# Side-chain swaps in a nanobody against a Photorhabdus cysteine hydrolase family protein

Target, a cysteine hydrolase family protein from Photorhabdus: MKSGLLIIDMQKGLFMLDKPIYDEVRLIKNINSLINQARKAGIPIIYMQHCGGECHPLENSNIGYQFIDQISVTPNDIIIQKKHPDSFQSTELHSVLSELAINNIILAGMQTEYCLDSTCRRAYSLGYNVTLVGDAHSTCDGDVLDAKQIVAHHNEILGALFASVILTDKVIFNNN

Starting nanobody, numbered sequentially along the chain: EVQLVESGGGLVQAGGSLRLSCVASGIIVEKVYMAWYRQPPGNERDWVATIWREYTNYADSVKGRFTVSRDNAKNTLYLQMNSLEPEDTATYYCWDFLTDIWGQGTLVTVSS

Modelled complex:
């Protein structure tokens, strides 16, 4: 089984919203831990970068489009732009994963109930094994549920039928 | 069967340069995700650089000094090492992600 690390939308615009990101410091620490472990193990890392429409916080002319400074992303990394919550929709993600012979996606990033959720379900439907890093995704409070409830709910639901939910310190980065 | 054969190691003074080669057979270097690692004496293997398509990445300790590249016609992966420091002393290995095959390694010794 060949794994790749897929980091969803860790962009400034999502951290500049009026509502704070639940457990932001721990989220960023865990994302960096995953990146460092993947590099040490030689596992490919793919960064999704969401391009919002005109006047959107993630519009590509906006500072919000940039990745947050706290994660180490360079122009020479594998970066795939998307315009939909589903990271596979109208992107080269599936072809990149296939070319790298990746069949297990280690999934982390933002936001739990939007792009993270949509990407997880689509990856499952395409036949990928998904390892969802349960403490490496987050979101803001919604109108119905708070962010902590959203994260816990999605770990339960996605873990039941779509993914294996694993905590950052339990993820095994193995090339065999 | 996949084989990776490293060469180009040796003794060099600090500030010097070396180019390591990894000749591959059984895989097409142009198409595969490959990496260089190094193992300092008495220590574990450390990641140095990766290459796939036009994408490259480097460990912080070698950024700006080392360049990974390939010659597709020779099916060969290279590591150009400039501004060498004694801390760069190690056995250097190339590695193929798909097959998990390692070369035998080539020793680089950087003297003060």

All structures and binding outcomes here were computed, not measured.

## 1. F97Y/D100N

In the starting design, the first baseline, CDR3 residue F97 lay against target K2, P44 and I102, with its backbone hydrogen-bonded to K2. Binder D100 only grazed target K2, N175 and N176. The mutant was disfavored by the calculation. Y97 traded I102 for N175 and hydrogen-bonded to the target's S3 backbone, while N100 stayed peripheral. The hydroxyl may have drawn the ring off a hydrophobic patch, though neither swap was tested alone.

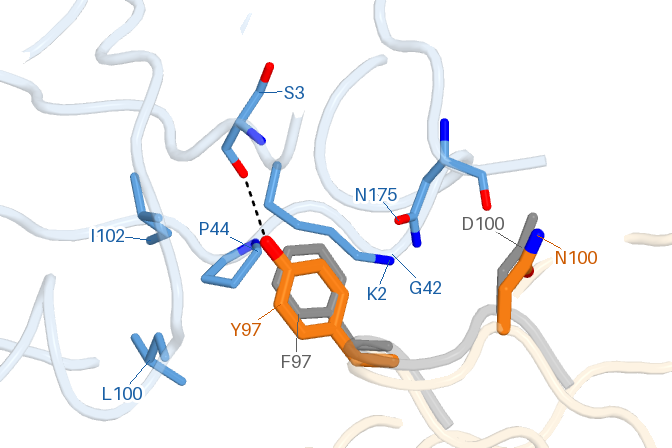
F97Y/D100N near target K2, S3, P44, I102 and N175, with old side chains gray, new ones orange and target residues blue. In every panel, a dashed line is a polar contact in that particular model; some don't hold up in repeat predictions, and the text doesn't count them.

## 2. N57F/F97L

N57 in CDR2 hydrogen-bonded to target D77, and F97 covered target K2, P44 and I102. Swapping both brought a large predicted loss, and the mutant could not be placed reliably on the target. Losing the polar amide, the aromatic ring or both could have been responsible.

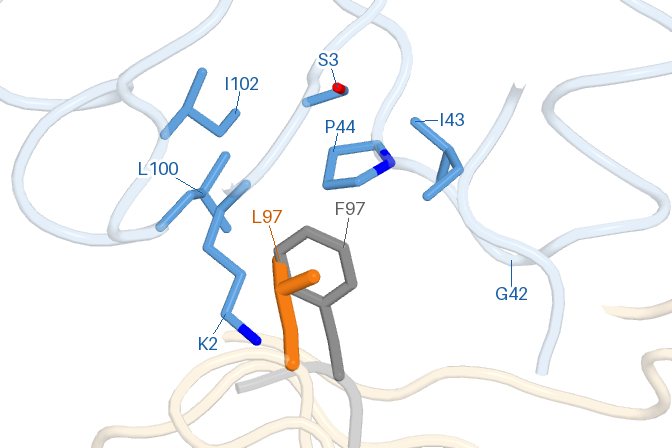
F97L beside target K2, P44 and I102.

## 3. Y55F

Y55 in CDR2 rested on target loop residues D77 and I78. Removing its hydroxyl was predicted to be harmless, but the baseline was kept. F55 retained only the I78 contact, suggesting that the ring mattered more than the hydroxyl.

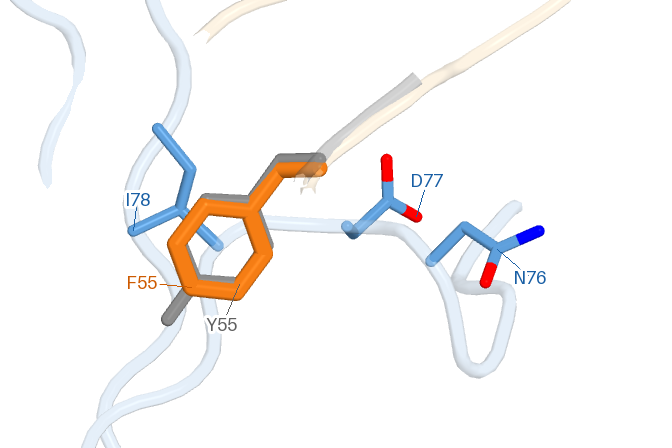
Y55F beside target N76, D77 and I78.

## 4. L98W

The backbone of CDR3 residue L98 hydrogen-bonded to target K2. Tryptophan here was predicted to diminish binding. W98 touched target A101 and lost the K2 bond, perhaps because its bulky ring fitted poorly and shifted the loop.

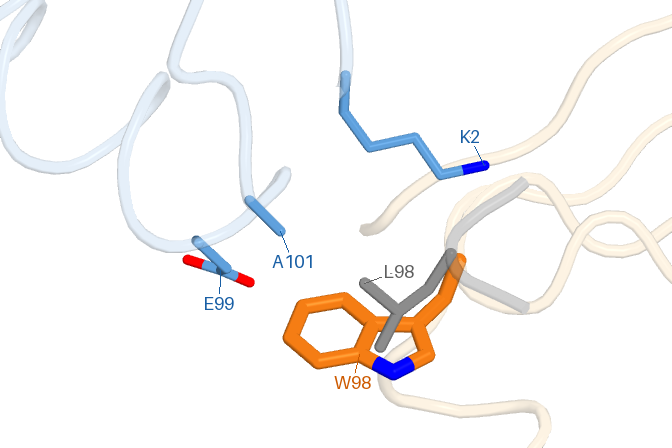
L98W near target K2, E99 and A101.

## 5. W52M

W52 in CDR2 spanned target I78 and the helix residues V96, E99 and L100. Methionine was strongly disfavored by the calculation, which found no dependable binding position. A slim, flexible chain probably could not cover this largely hydrophobic surface as a broad ring did.

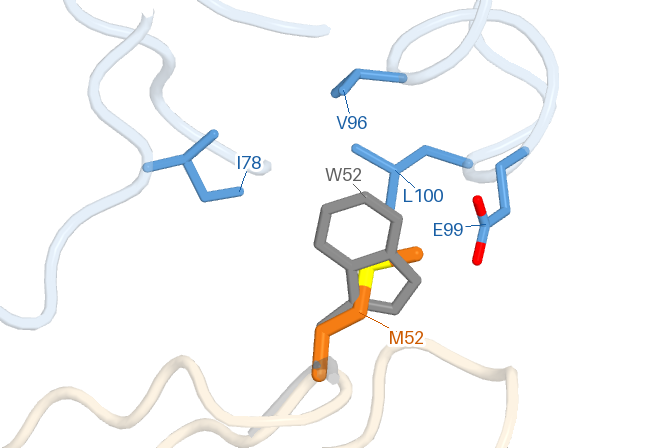
W52M laid onto the earlier design's pose, with target I78, V96, E99 and L100.

## 6. R53K/L98E

R53 in CDR2 formed a salt bridge with target E99, while L98 had its backbone bond to target K2. The pair gave a predicted gain and became the baseline.

K53 kept the salt bridge, and E98 touched target A101 in place of K2. Framework residue Y37, already hydrogen-bonded to the target backbone at K40 and G42, added A41. That bond may have helped, but neither swap could be credited separately. Since W98 had also given up the K2 bond, losing it did not by itself decide the outcome.

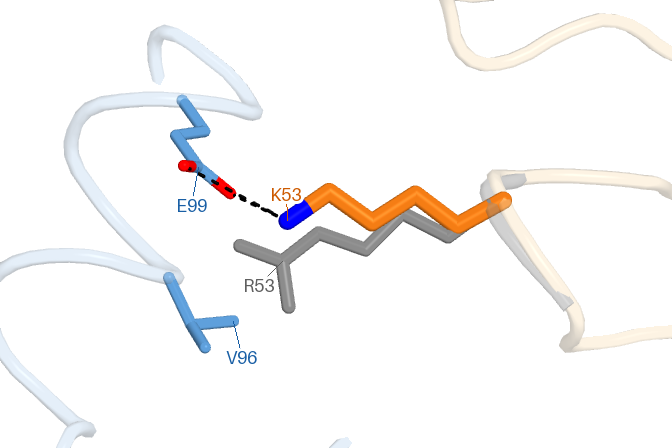
R53K near target V96 and E99.

## 7. N57F

N57, the hydrogen-bond partner of target D77, was now swapped alone. Predicted binding was essentially unchanged, and the swap was not kept. F57 leaned on D77, while binder Y33 gained a contact with target G42 and a hydrogen bond to its backbone. These may have offset the lost polar interaction.

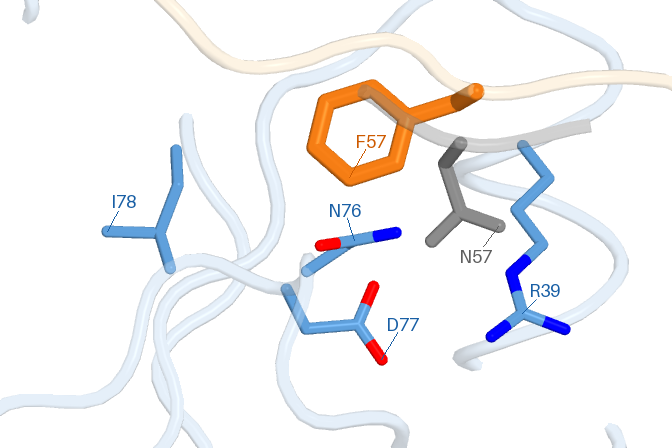
N57F among target R39, N76, D77 and I78.

## 8. Y55W

Y55, lying against target D77 and I78, received a larger ring. This was predicted to be harmful, even though W55 also reached target N76 and hydrogen-bonded to the D77 backbone. The contacts did not explain the loss, although the double ring may have been too bulky.

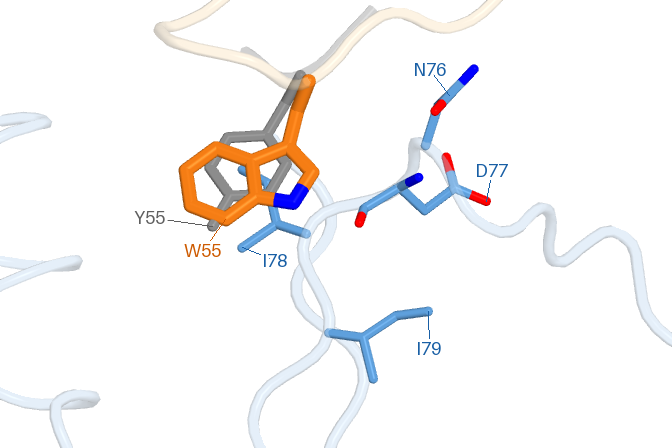
Y55W beside target N76, D77, I78 and I79.

## 9. W52F/Y55H

W52 covered target I78, V96, E99 and L100, and Y55 met D77 and I78. Shrinking both rings was predicted to be neutral, so the baseline stood. F52 lost V96, whereas H55 kept the tyrosine's contacts and hydrogen-bonded to the target backbone at N76 and D77. Binder F97 also picked up target I43. Opposing effects may have cancelled.

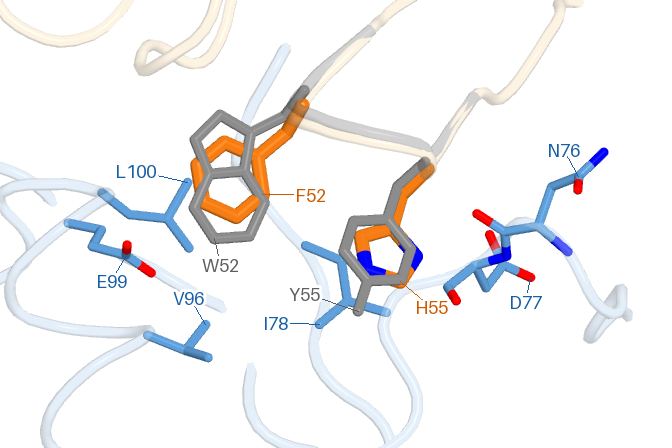
W52F/Y55H with target N76, D77, I78, V96, E99 and L100.

## 10. Y33P

Y33 in CDR1 sat against target P44 and L100. With proline came a large predicted loss and no trustworthy model of the complex. Removing the ring probably left these nonpolar residues uncovered, and proline may also have distorted the binder's backbone.

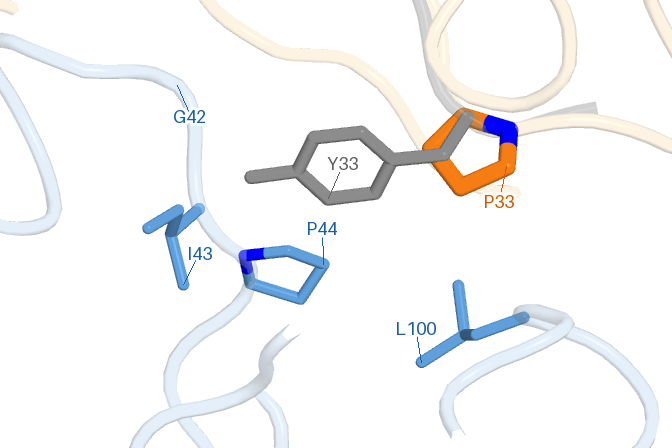
Y33P laid onto the earlier design's pose, with target G42, I43, P44 and L100.

## 11. Y55I

The Y55 ring against target D77 and I78 gave way to a branched aliphatic chain. The swap was predicted to diminish binding sharply. I55 touched the same two residues, so the contacts offered no explanation. Because phenylalanine had been tolerated, a flat shape seemed to matter more than hydrophobicity alone.

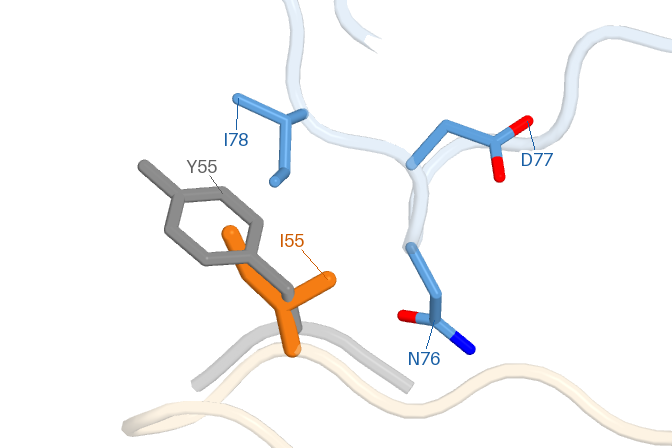
Y55I beside target N76, D77 and I78.

## 12. T56F

T56 in CDR2 met target N76 through a hydrogen bond between their backbones. Phenylalanine was favored by the calculation and joined the baseline. F56 preserved the bond and laid its ring against N76, probably adding buried surface without disturbing the backbone pairing.

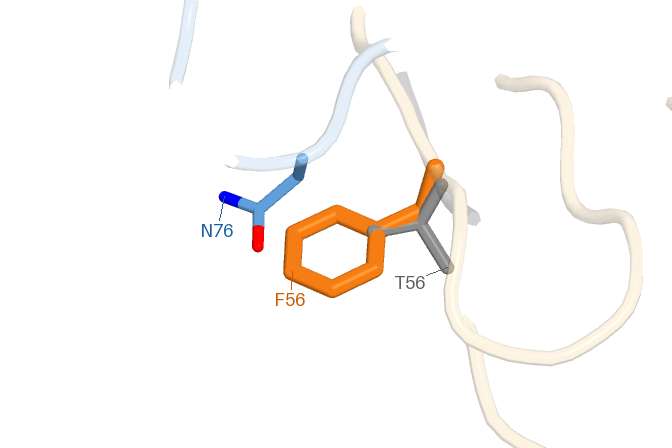
T56F beside target N76.

## 13. Y55H

In this baseline, Y55 touched target N76 as well as D77 and I78. Histidine, now introduced alone, was predicted to boost binding and was carried forward. H55 lay against D77 and I78 and hydrogen-bonded to the backbone of N76 and D77. Its compact ring apparently supplied both a flat face and well-placed polar atoms. In hindsight, W52F may have masked this benefit in mutant 9, although the baselines differed.

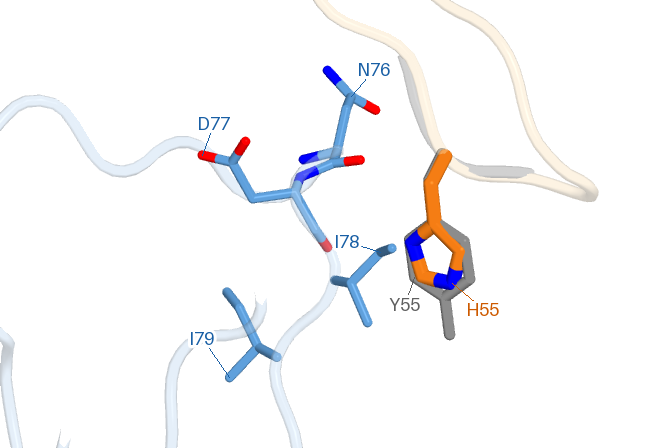
Y55H beside target N76, D77, I78 and I79.

## 14. N57F

N57 still hydrogen-bonded to target D77, but now followed H55 and F56 in the binder's loop. This time phenylalanine was predicted to be very harmful. F57 left D77 for target R39, and the extra Y33 contacts of mutant 7 did not appear. The remodelled loop may have been less able to accommodate another ring, so a swap tolerated in one baseline needed retesting in the next.

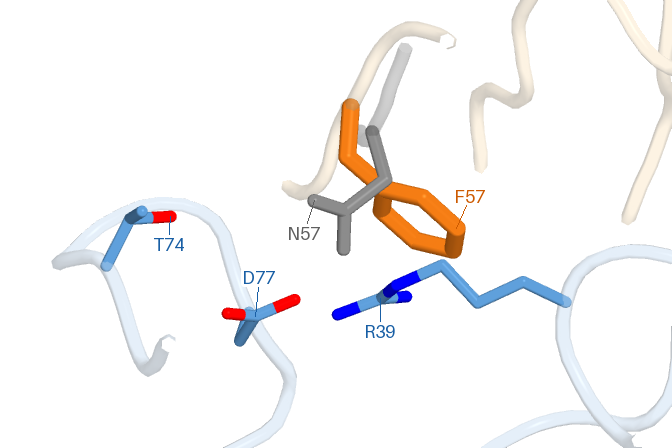
N57F among target R39, T74 and D77.

## 15. F56L/E98W

F56 had its ring and backbone against target N76, and E98 touched target A101. The calculation strongly disfavored the double mutant. L56 kept the backbone bond but lost the side-chain contact. W98 stayed by A101 and restored the backbone bond to target K2, which did not rescue the design. Either swap could have contributed, as one removed a helpful ring and the other introduced a residue already disfavored there.

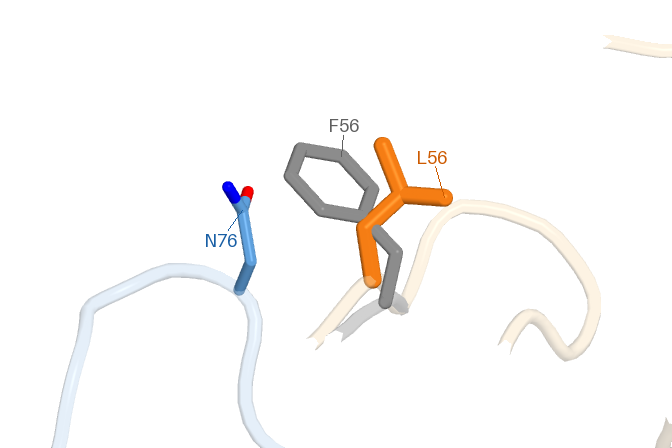
F56L beside target N76.

## 16. K53R/H55V

K53 paired with target E99, while H55 lay against target D77 and I78 and hydrogen-bonded to the N76 and D77 backbone. The result was a large predicted loss. R53 maintained the salt bridge, but V55 lost both backbone interactions. Valine was the likelier cause, given how isoleucine had fared there, although the swaps were not separated.

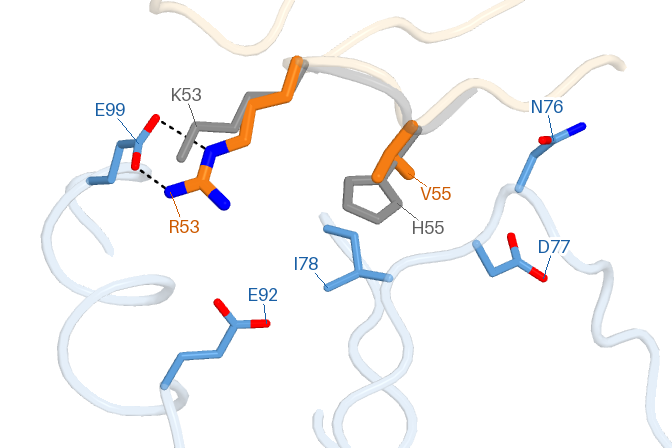
K53R/H55V with target N76, D77, I78, E92 and E99.

## 17. F97V

F97 covered target K2, P44 and I102 and bonded to K2 through its backbone. Valine was predicted to diminish binding greatly. V97 kept only the backbone bond, probably being too short to reach across the patch.

Other contacts shifted too. Binder Y37 moved a hydrogen bond from target K40 to R39, binder W47 lost K40, and binder E44 formed a salt bridge with K40. Binder E98 left target A101 and bonded to K2. The new polar contacts apparently could not replace the ring.

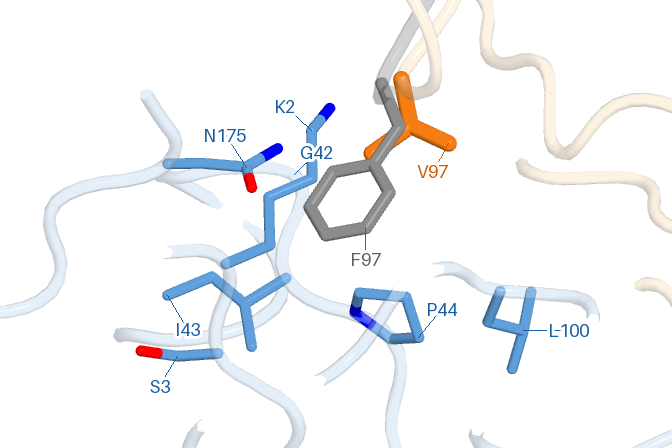
F97V near target K2, G42, I43, P44 and L100.

## 18. Y33R

Y33, still against target P44 and L100, was swapped for a long, charged residue. Arginine was predicted to be highly harmful, and the binder's placement became uncertain. A charge probably suited this nonpolar spot poorly. Together with the proline result, this pointed to a need for the aromatic ring.

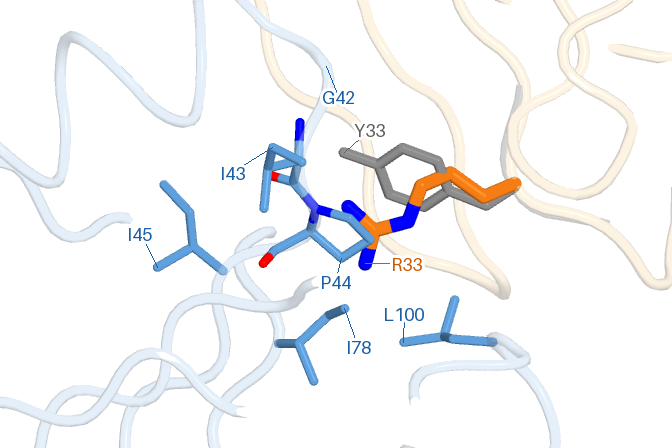
Y33R laid onto the earlier design's pose, with target G42, I43, P44, I45, I78 and L100.

## The final design

The best design carried R53K/Y55H/T56F/L98E. It showed a large predicted gain over the start, with a confidently modelled interface.

Final nanobody: EVQLVESGGGLVQAGGSLRLSCVASGIIVEKVYMAWYRQPPGNERDWVATIWKEHFNYADSVKGRFTVSRDNAKNTLYLQMNSLEPEDTATYYCWDFETDIWGQGTLVTVSS

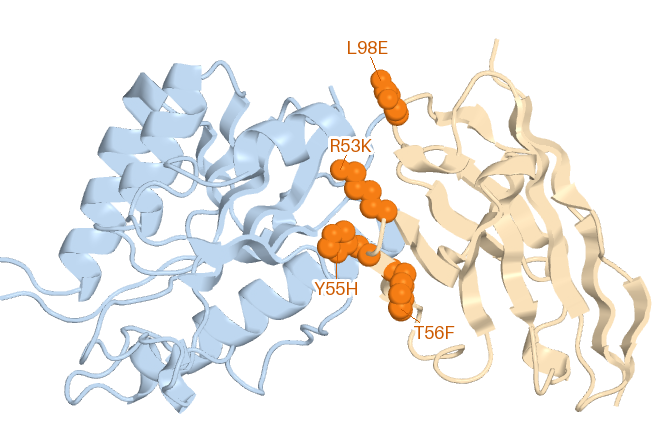
The whole final complex, with the target pale blue, the binder pale orange and side chains that differ from the start as orange spheres.

## What this target wants from a binder

The predictions favored aromatic rings over the target's nonpolar patches: binder Y33 on P44 and L100, W52 on I78, V96 and L100, and F97 on P44 and I102. Mutants with nonaromatic residues at these positions all showed large predicted losses. Phenylalanine at 52 was tolerated in the one pairing tested.

Along the target's N76–I78 loop, the calculation preferred a compact, hydrogen-bonding histidine at binder position 55, phenylalanine at 56 and the original asparagine at 57. It disfavored tryptophan or branched aliphatic chains at 55, and a ring at 57 once H55 and F56 were present.

Binder position 53 always offered a positive charge to target E99. Lysine there was favored jointly with glutamate at 98, whereas both mutants with tryptophan at 98 were disfavored. Binder Y37, W47 and W95 contacted the target's R39–G42 stretch but were never swapped, so their requirements remained untested.

Extra hydrogen bonds did not guarantee a predicted gain. The calculation favored them where ring size and shape also appeared to suit the surface.